# Designing a minibinder against a bacterial glutaredoxin domain-containing protein

Target, a bacterial glutaredoxin domain-containing protein: MKKVKIYTTTTCPYCRMEKDFLDSKKVQYEEVLIDHDTKAAQEMMNLSGQLGVPFTSVTDENGKEATILGFDKREIAYQIGISVD

Starting binder: DVEITIRIYVNEKGQLGAKVELDDGDYIEFFMNYPDQGKEEDYRDLFTLIKVAILLLLERYRKRQQ

Predicted structure:
Amino acid sequence: MKKVKIYTTTTCPYCRMEKDFLDSKKVQYEEVLIDHDTKAAQEMMNLSGQLGVPFTSVTDENGKEATILGFDKREIAYQIGISVD
Amino acid sequence: DVEITIRIYVNEKGQLGAKVELDDGDYIEFFMNYPDQGKEEDYRDLFTLIKVAILLLLERYRKRQQ
């Protein structure tokens, strides 16, 4: 089973939109809030090279990780293996 | 003393972004990657991320002073 992690802030409207999309597809995910967590923010910086949210990490069954910067619905759906619809 | 400079700008793609820089040259730069730019909610989140950038930069600065 693929593991989905989304890095967010409490003020991010597109993070809410991504969570709504994932919820509508019944996708399980872990949300990582960075607002007051510098370790989480540094983890995201290490992976993405910048602070822009939402930032999505998808790890497949073999441990291969794909990352998506921003709410790119098509790319997120592709990496998870679901329909965009 | 260390001075923090914050530049907020909109690039040619319409993305709202910021560069947060210490006077020793260390910095963090980012862009809001939103499909619609310039809404009030975008500015709220921009300032959230600026705060996060300041916290990270100051943590890095303090570590260099040890």

Every structure and outcome here is computed, and none has been confirmed by experiment.

## The binder's helix and neighbouring strand

Trial 1. Binder Arg44 grazes target Thr11, and binder Leu49 rests on target Val53. Is p.Arg44Asn + p.Leu49Val predicted to bind worse than the starting design?

Prediction: No, they are comparable, and the start remains the running best. Valine shifts to target Leu51, so a smaller hydrophobic residue seems tolerable.

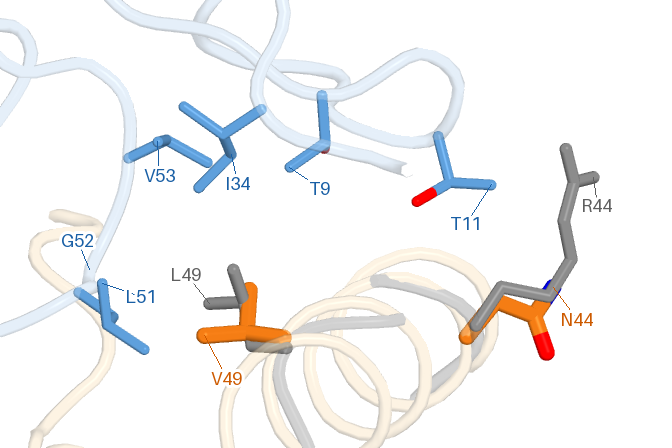
Changes p.Arg44Asn + p.Leu49Val, with old side chains gray, new ones orange and target residues, including Thr11, Leu51 and Val53, blue. The close-ups each come from a single predicted structure, whose polar contacts are dashed; the text follows the consensus of the predictions, so the two can differ.

Trial 2. Binder Thr48 touches target Thr9 and hydrogen-bonds to Thr11; binder Leu56 lies against target Thr38, Ala41 and Gln42. Is predicted binding preserved in p.Thr48Ile + p.Leu56Tyr?

Prediction: No, it is reduced, and the binder's placement is uncertain. Either losing threonine's hydroxyl or adding tyrosine's bulk could be responsible.

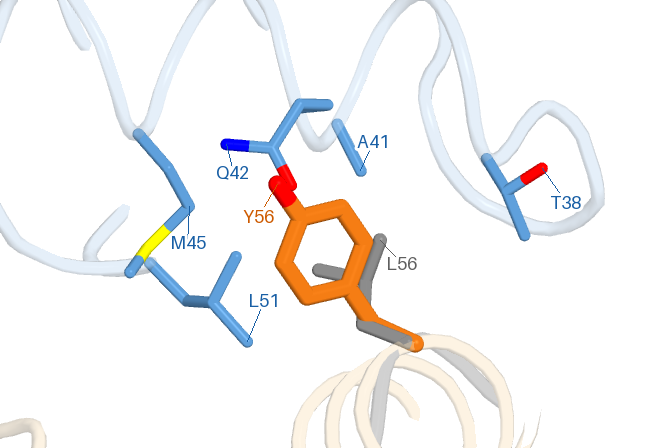
Change p.Leu56Tyr, overlaid on the earlier pose, near target Thr38, Ala41 and Gln42.

Trial 3. Binder Glu29 brushes target Gln50, and binder Pro35 meets target Tyr14. Characterise the predicted outcome of p.Glu29Gln + p.Pro35Phe.

Prediction: Binding is essentially unchanged, and neither change is kept. Neither new residue holds a contact, suggesting that the proline's packing is dispensable.

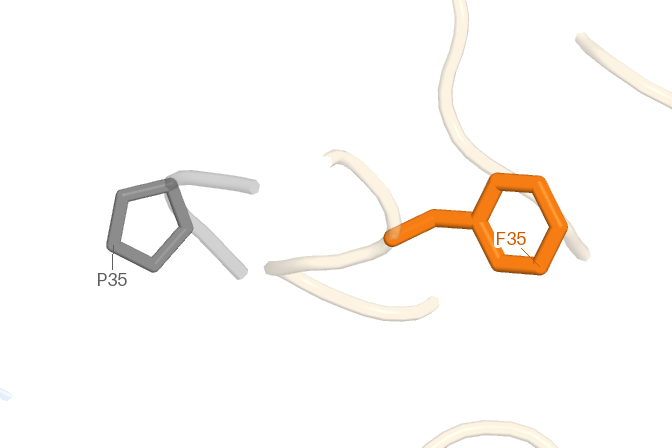
Change p.Pro35Phe, with the old binder overlaid on the new pose.

Trial 4. Binder Arg44 and Ala53 lightly touch target Thr11 and Leu51, respectively. Is p.Arg44Lys + p.Ala53Ser expected to bind worse than the running best?

Prediction: Yes, worse, with no reliable pose. Such slight original contacts do not explain the loss.

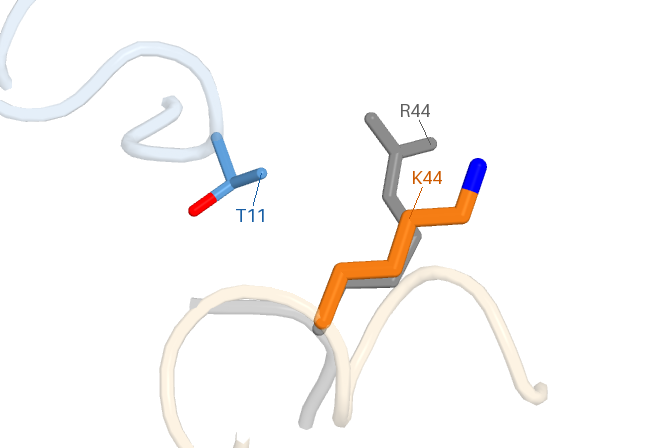
Change p.Arg44Lys beside target Thr11.

Trial 5. Binder Lys51 hydrogen-bonds to target His36 and the Asp35 backbone; binder Ala53 grazes target Leu51. Is modelled binding preserved in p.Lys51Leu + p.Ala53Leu?

Prediction: No, it is greatly reduced, and the binder cannot be placed reliably. Removing a positive charge near target Asp35 may hurt, as may crowding at binder position 53.

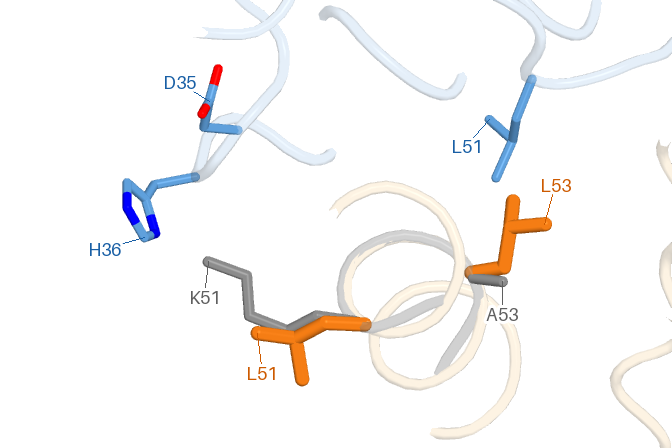
Changes p.Lys51Leu + p.Ala53Leu, overlaid on the earlier pose, near target Asp35, His36 and Leu51.

Trial 6. Binder Tyr34 lies against target Pro13 and Tyr14, and binder Lys51 bonds to target Asp35 and His36. Binder Phe31 skims target Gln50 and Gly52, as binder Glu59 does target Thr38. Characterise the predicted outcome of p.Phe31Tyr + p.Tyr34Val + p.Lys51Tyr + p.Glu59His.

Prediction: Impaired binding, with an uncertain pose. Losing the ring at binder position 34 or the charge at 51 is a plausible cause, but neither is isolated.

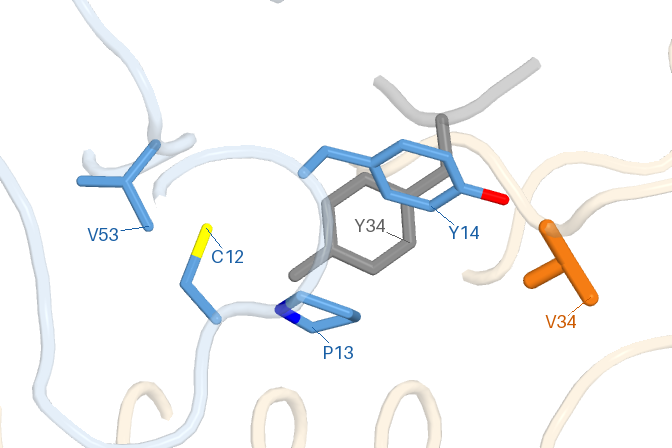
Change p.Tyr34Val, overlaid on the earlier pose, near target Pro13 and Tyr14.

Trial 7. Binder Glu29 brushes target Gln50, while binder Val52 sits against target Asp35 and Leu51. Is p.Glu29Met + p.Val52Ile predicted to bind worse than the running best?

Prediction: No, they are comparable, and the start stays. Isoleucine also reaches target Ile34, but lost loop contacts with target Gly70 and Tyr14 may offset this.

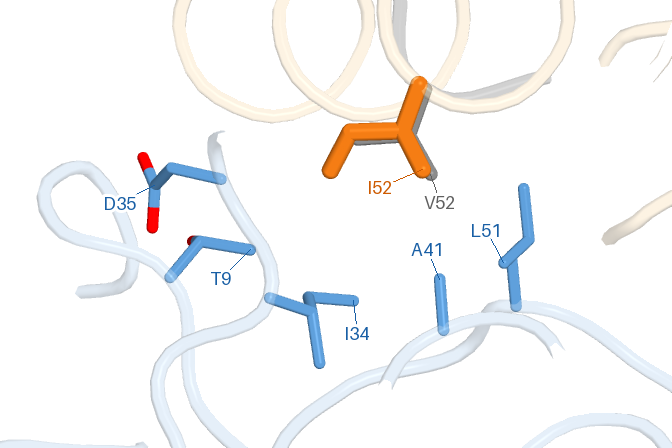
Change p.Val52Ile among target Ile34, Asp35 and Leu51.

Trial 8. Binder Phe30 touches target Leu51, binder Asn33 meets target Gly70, and binder Arg44 and Val52 sit as before. Is predicted binding preserved in p.Phe30Met + p.Asn33Asp + p.Arg44His + p.Val52Ile?

Prediction: No, it is reduced, without a dependable pose. Since isoleucine is tolerated in trial 7, suspicion falls on the other changes.

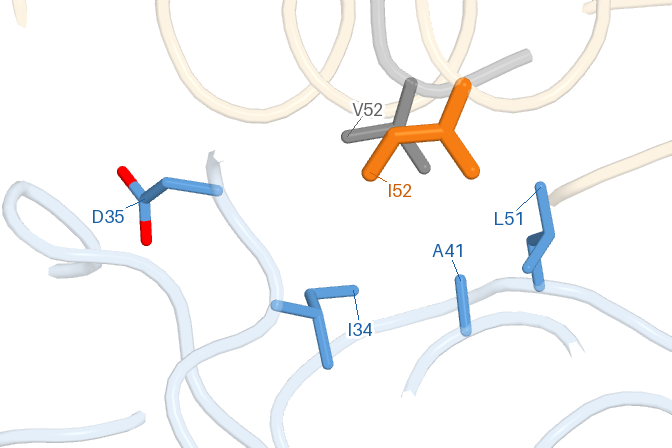
Change p.Val52Ile near target Ile34, Asp35, Ala41 and Leu51.

## The target's threonine loop and the binder's loop

Trial 9. Binder Asp45 hydrogen-bonds to target Thr9 and Thr11 and touches Cys12; binder Lys51 bonds to target Asp35 and His36. Characterise the predicted outcome of p.Asp45Asn + p.Lys51Arg.

Prediction: Improved binding, and both changes enter the running best. Asparagine keeps aspartate's contacts, while arginine only grazes lysine's partners. Binder Glu41 gains a salt bridge to target Arg16, though binder Pro35 and Asp36 release target Tyr14. A neutral amide may be cheaper to bury against the threonines than a carboxylate, but its effect is not isolated.

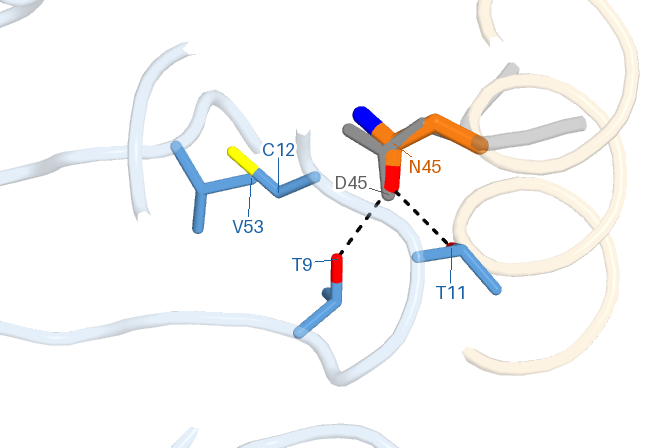
Change p.Asp45Asn beside target Thr9, Thr11 and Cys12.

Trial 10. Binder Asn33 now touches target Leu69 and Gly70, and binder Arg51 grazes target Asp35 and His36. Binder Val52 and Leu56 retain their packing, including target Leu51 and Ala41, respectively. Is p.Asn33Leu + p.Arg51Leu + p.Val52Leu + p.Leu56Lys expected to bind worse than the running best?

Prediction: Yes, far worse, and in a different pose. Binder Leu33 moves to target Ile34, Met44 and Leu51, while binder Lys56 pairs with target Asp72 and Glu75. Binder positions 51 and 52 disengage. Putting charge at a packing position may disfavor the original arrangement.

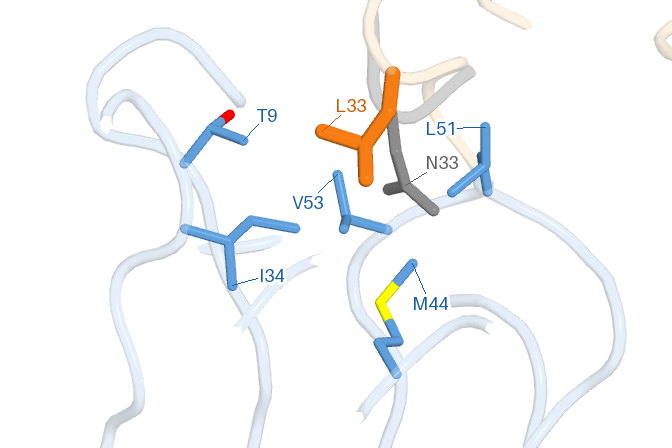
Change p.Asn33Leu near target Ile34, Met44 and Leu51, with the old binder overlaid on the new pose.

Trial 11. Binder Tyr9, Met32 and Tyr61 have no lasting target contact, and binder Gln37 brushes target Tyr14. Is modelled binding preserved in p.Tyr9Gln + p.Met32Gln + p.Gln37His + p.Tyr61Arg?

Prediction: Preserved and improved, so all four are carried forward. Of these, only Gln32 reaches the target, faintly, at Gly52. However, binder Asn33 gains packing and a backbone-to-backbone hydrogen bond with target Val53. The benefit may be indirect, through a better seated loop.

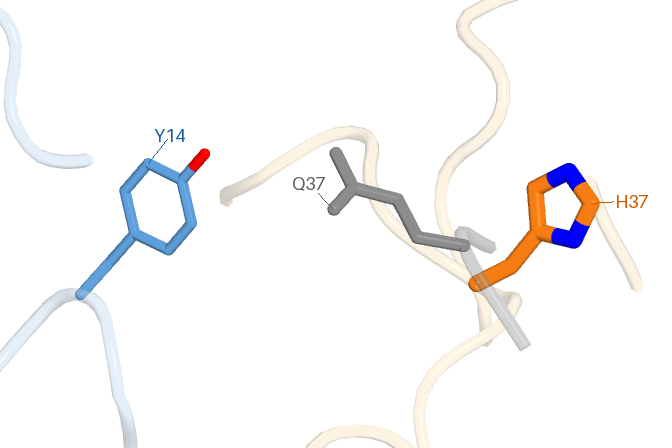
Change p.Gln37His near target Tyr14.

## Around target Asp35, Thr38 and Tyr14

Trial 12. Binder Arg51 now hydrogen-bonds to target His36 and the Asp35 backbone; binder Val52 touches target Asp35 and Leu51. Characterise the predicted outcome of p.Arg51Asp + p.Val52Glu.

Prediction: Impaired binding. Aspartate still bonds to target His36, and glutamate to the target backbone at His36 and Thr38. Placing two negative charges near target Asp35 probably outweighs those bonds.

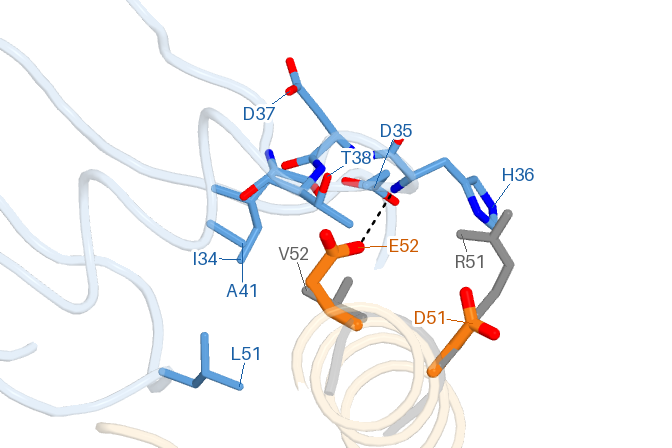
Changes p.Arg51Asp + p.Val52Glu near target Asp35, His36 and Thr38.

Trial 13. Binder Tyr34 rests on target Pro13 and Tyr14, and binder Val52 on target Asp35 and Leu51. Is p.Tyr34Asp + p.Val52Gln predicted to bind worse than the running best?

Prediction: Yes, worse. Aspartate hydrogen-bonds to the target's Phe71 backbone, and glutamine to target Ile34, Asp35 and Thr38, but binder Asn33 leaves target Val53. New polar bonds apparently cannot repay the lost packing.

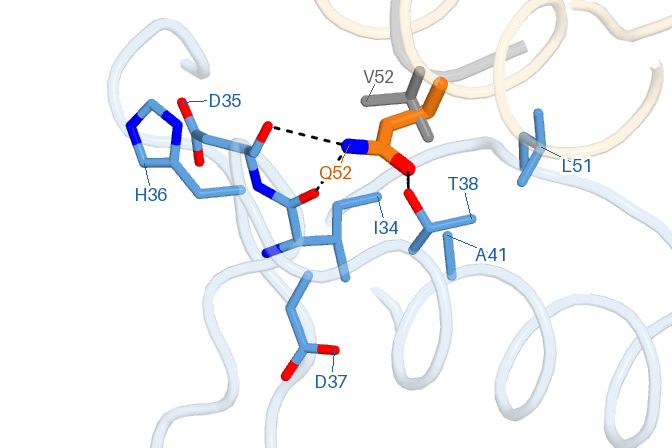
Change p.Val52Gln among target Ile34, Asp35 and Thr38.

Trial 14. Binder Arg51 hydrogen-bonds to target Asp35 and His36, and binder Glu59 to target Thr38. Is predicted binding preserved in p.Arg51Gln + p.Glu59Arg?

Prediction: No, it is reduced. The new arginine keeps the bond to target Thr38, whereas glutamine is uncharged and holds no contact, making it the likelier cause.

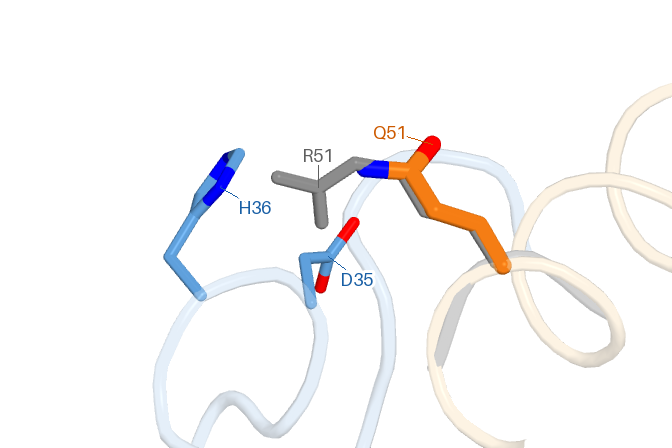
Change p.Arg51Gln near target Asp35 and His36.

Trial 15. Binder Glu29 skims target Gln50, and binder Glu59 bonds to target Thr38. Characterise the predicted outcome of p.Glu29Gly + p.Glu59Arg.

Prediction: Binding is about unchanged, and neither change is kept. Glycine holds no contact, and arginine again bonds to target Thr38. This further implicates p.Arg51Gln in trial 14. Binder Asn33 loses its backbone bond to target Val53, so that bond alone seems not to be decisive.

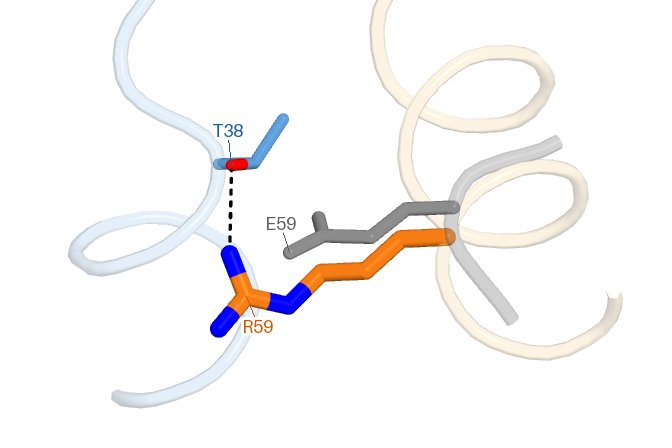
Change p.Glu59Arg beside target Thr38.

Trial 16. Binder Glu29 grazes target Gln50, while binder Tyr34 covers target Pro13 and Tyr14. Is p.Glu29His + p.Tyr34Leu expected to bind worse than the running best?

Prediction: Yes, worse. Leucine scarcely reaches target Tyr14, and binder Asn33 loses target Gln50 and Val53. Because binder position 29 tolerates other substitutions, the missing aromatic ring is the likelier explanation.

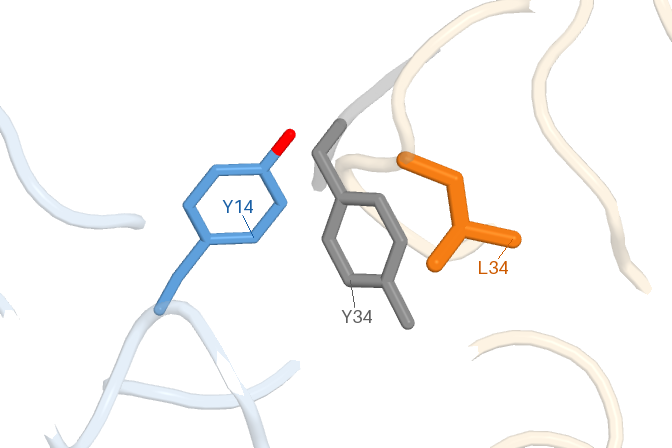
Change p.Tyr34Leu near target Tyr14, with the old binder overlaid on the new pose.

## Along the binder's helix

Trial 17. Binder Arg44 now rests on target Thr11, and binder Leu49 lightly touches target Thr9, Ile34, Leu51 and Gly52. Is modelled binding preserved in p.Arg44Ser + p.Leu49Tyr?

Prediction: No, it is greatly reduced. Serine only grazes target Thr11. Tyrosine presses on target Gly52 and Val53, bonding to the latter's backbone, while binder Asn33 loses target Val53 and Pro54. The large ring may displace the binder's loop.

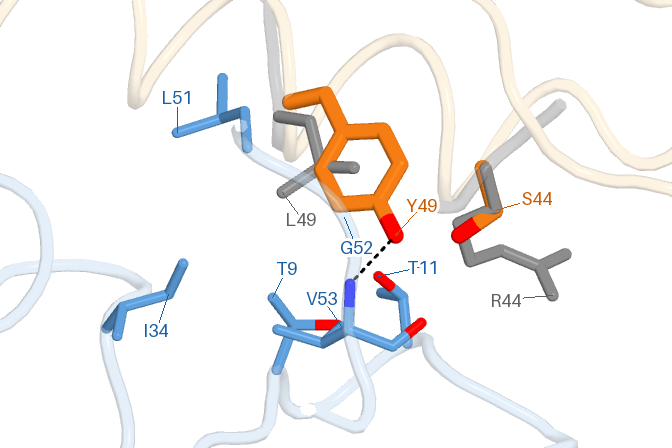
Changes p.Arg44Ser + p.Leu49Tyr near target Thr11, Gly52 and Val53.

Trial 18. Binder Arg51 bonds to target Asp35 and His36, and binder Leu55 brushes target Thr38. Characterise the predicted outcome of p.Arg51Lys + p.Leu55Ala.

Prediction: Improved binding, and both changes are kept. Lysine holds no lasting contact and alanine only brushes target Thr38, so their own contacts do not explain the gain. Binder Pro35, Val52 and Leu56 gain packing against target Tyr14, Ile34 and Gln42, respectively, although some other contacts disappear. Smaller side chains may let the helix settle better.

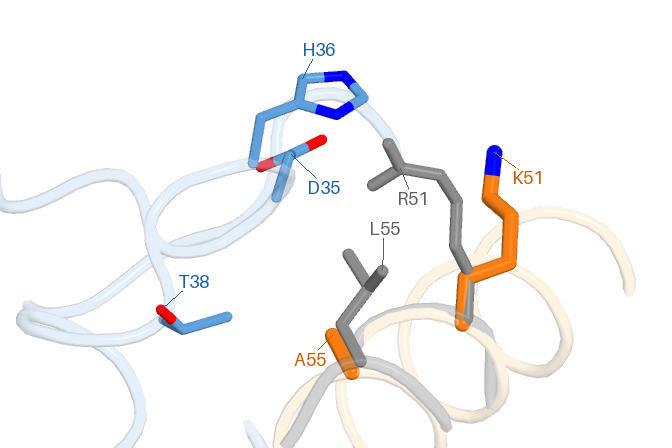
Changes p.Arg51Lys + p.Leu55Ala near target Asp35, His36 and Thr38.

## The whole interface

The overall best comes from trial 18 and is predicted to bind far better than the start, with a confidently modelled interface. It carries p.Tyr9Gln + p.Met32Gln + p.Gln37His + p.Asp45Asn + p.Leu55Ala + p.Tyr61Arg, with position 51 back at lysine.

Final binder: DVEITIRIQVNEKGQLGAKVELDDGDYIEFFQNYPDHGKEEDYRNLFTLIKVAIALLLERRRKRQQ

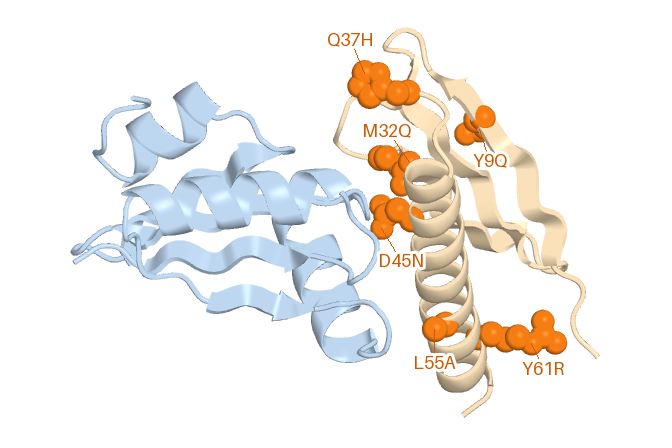
The final complex, with the target pale blue, the binder pale orange and side chains that differ from the start as orange spheres.

The predictions favor neutral polar residues at binder Asn45 and Thr48, facing target Thr9 and Thr11, and at binder Asn33, seated along target Gly52 to Pro54. Around these they favor nonpolar packing: aromatic binder Tyr34 on target Pro13 and Tyr14, binder Ile28 and Phe30 on target Leu51, valine or isoleucine at binder position 52 near target Ile34, and binder Leu56 against the target helix at Thr38 to Gln42. Binder position 51 does best with lysine or arginine, perhaps for its charge more than for any particular hydrogen bond.

Designs fare worse in the predictions when they lose that charge or the ring at binder position 34, put a polar residue at 52, or put tyrosine at 49, even when new hydrogen bonds form. Every trial combines changes, so each of these preferences remains an inference.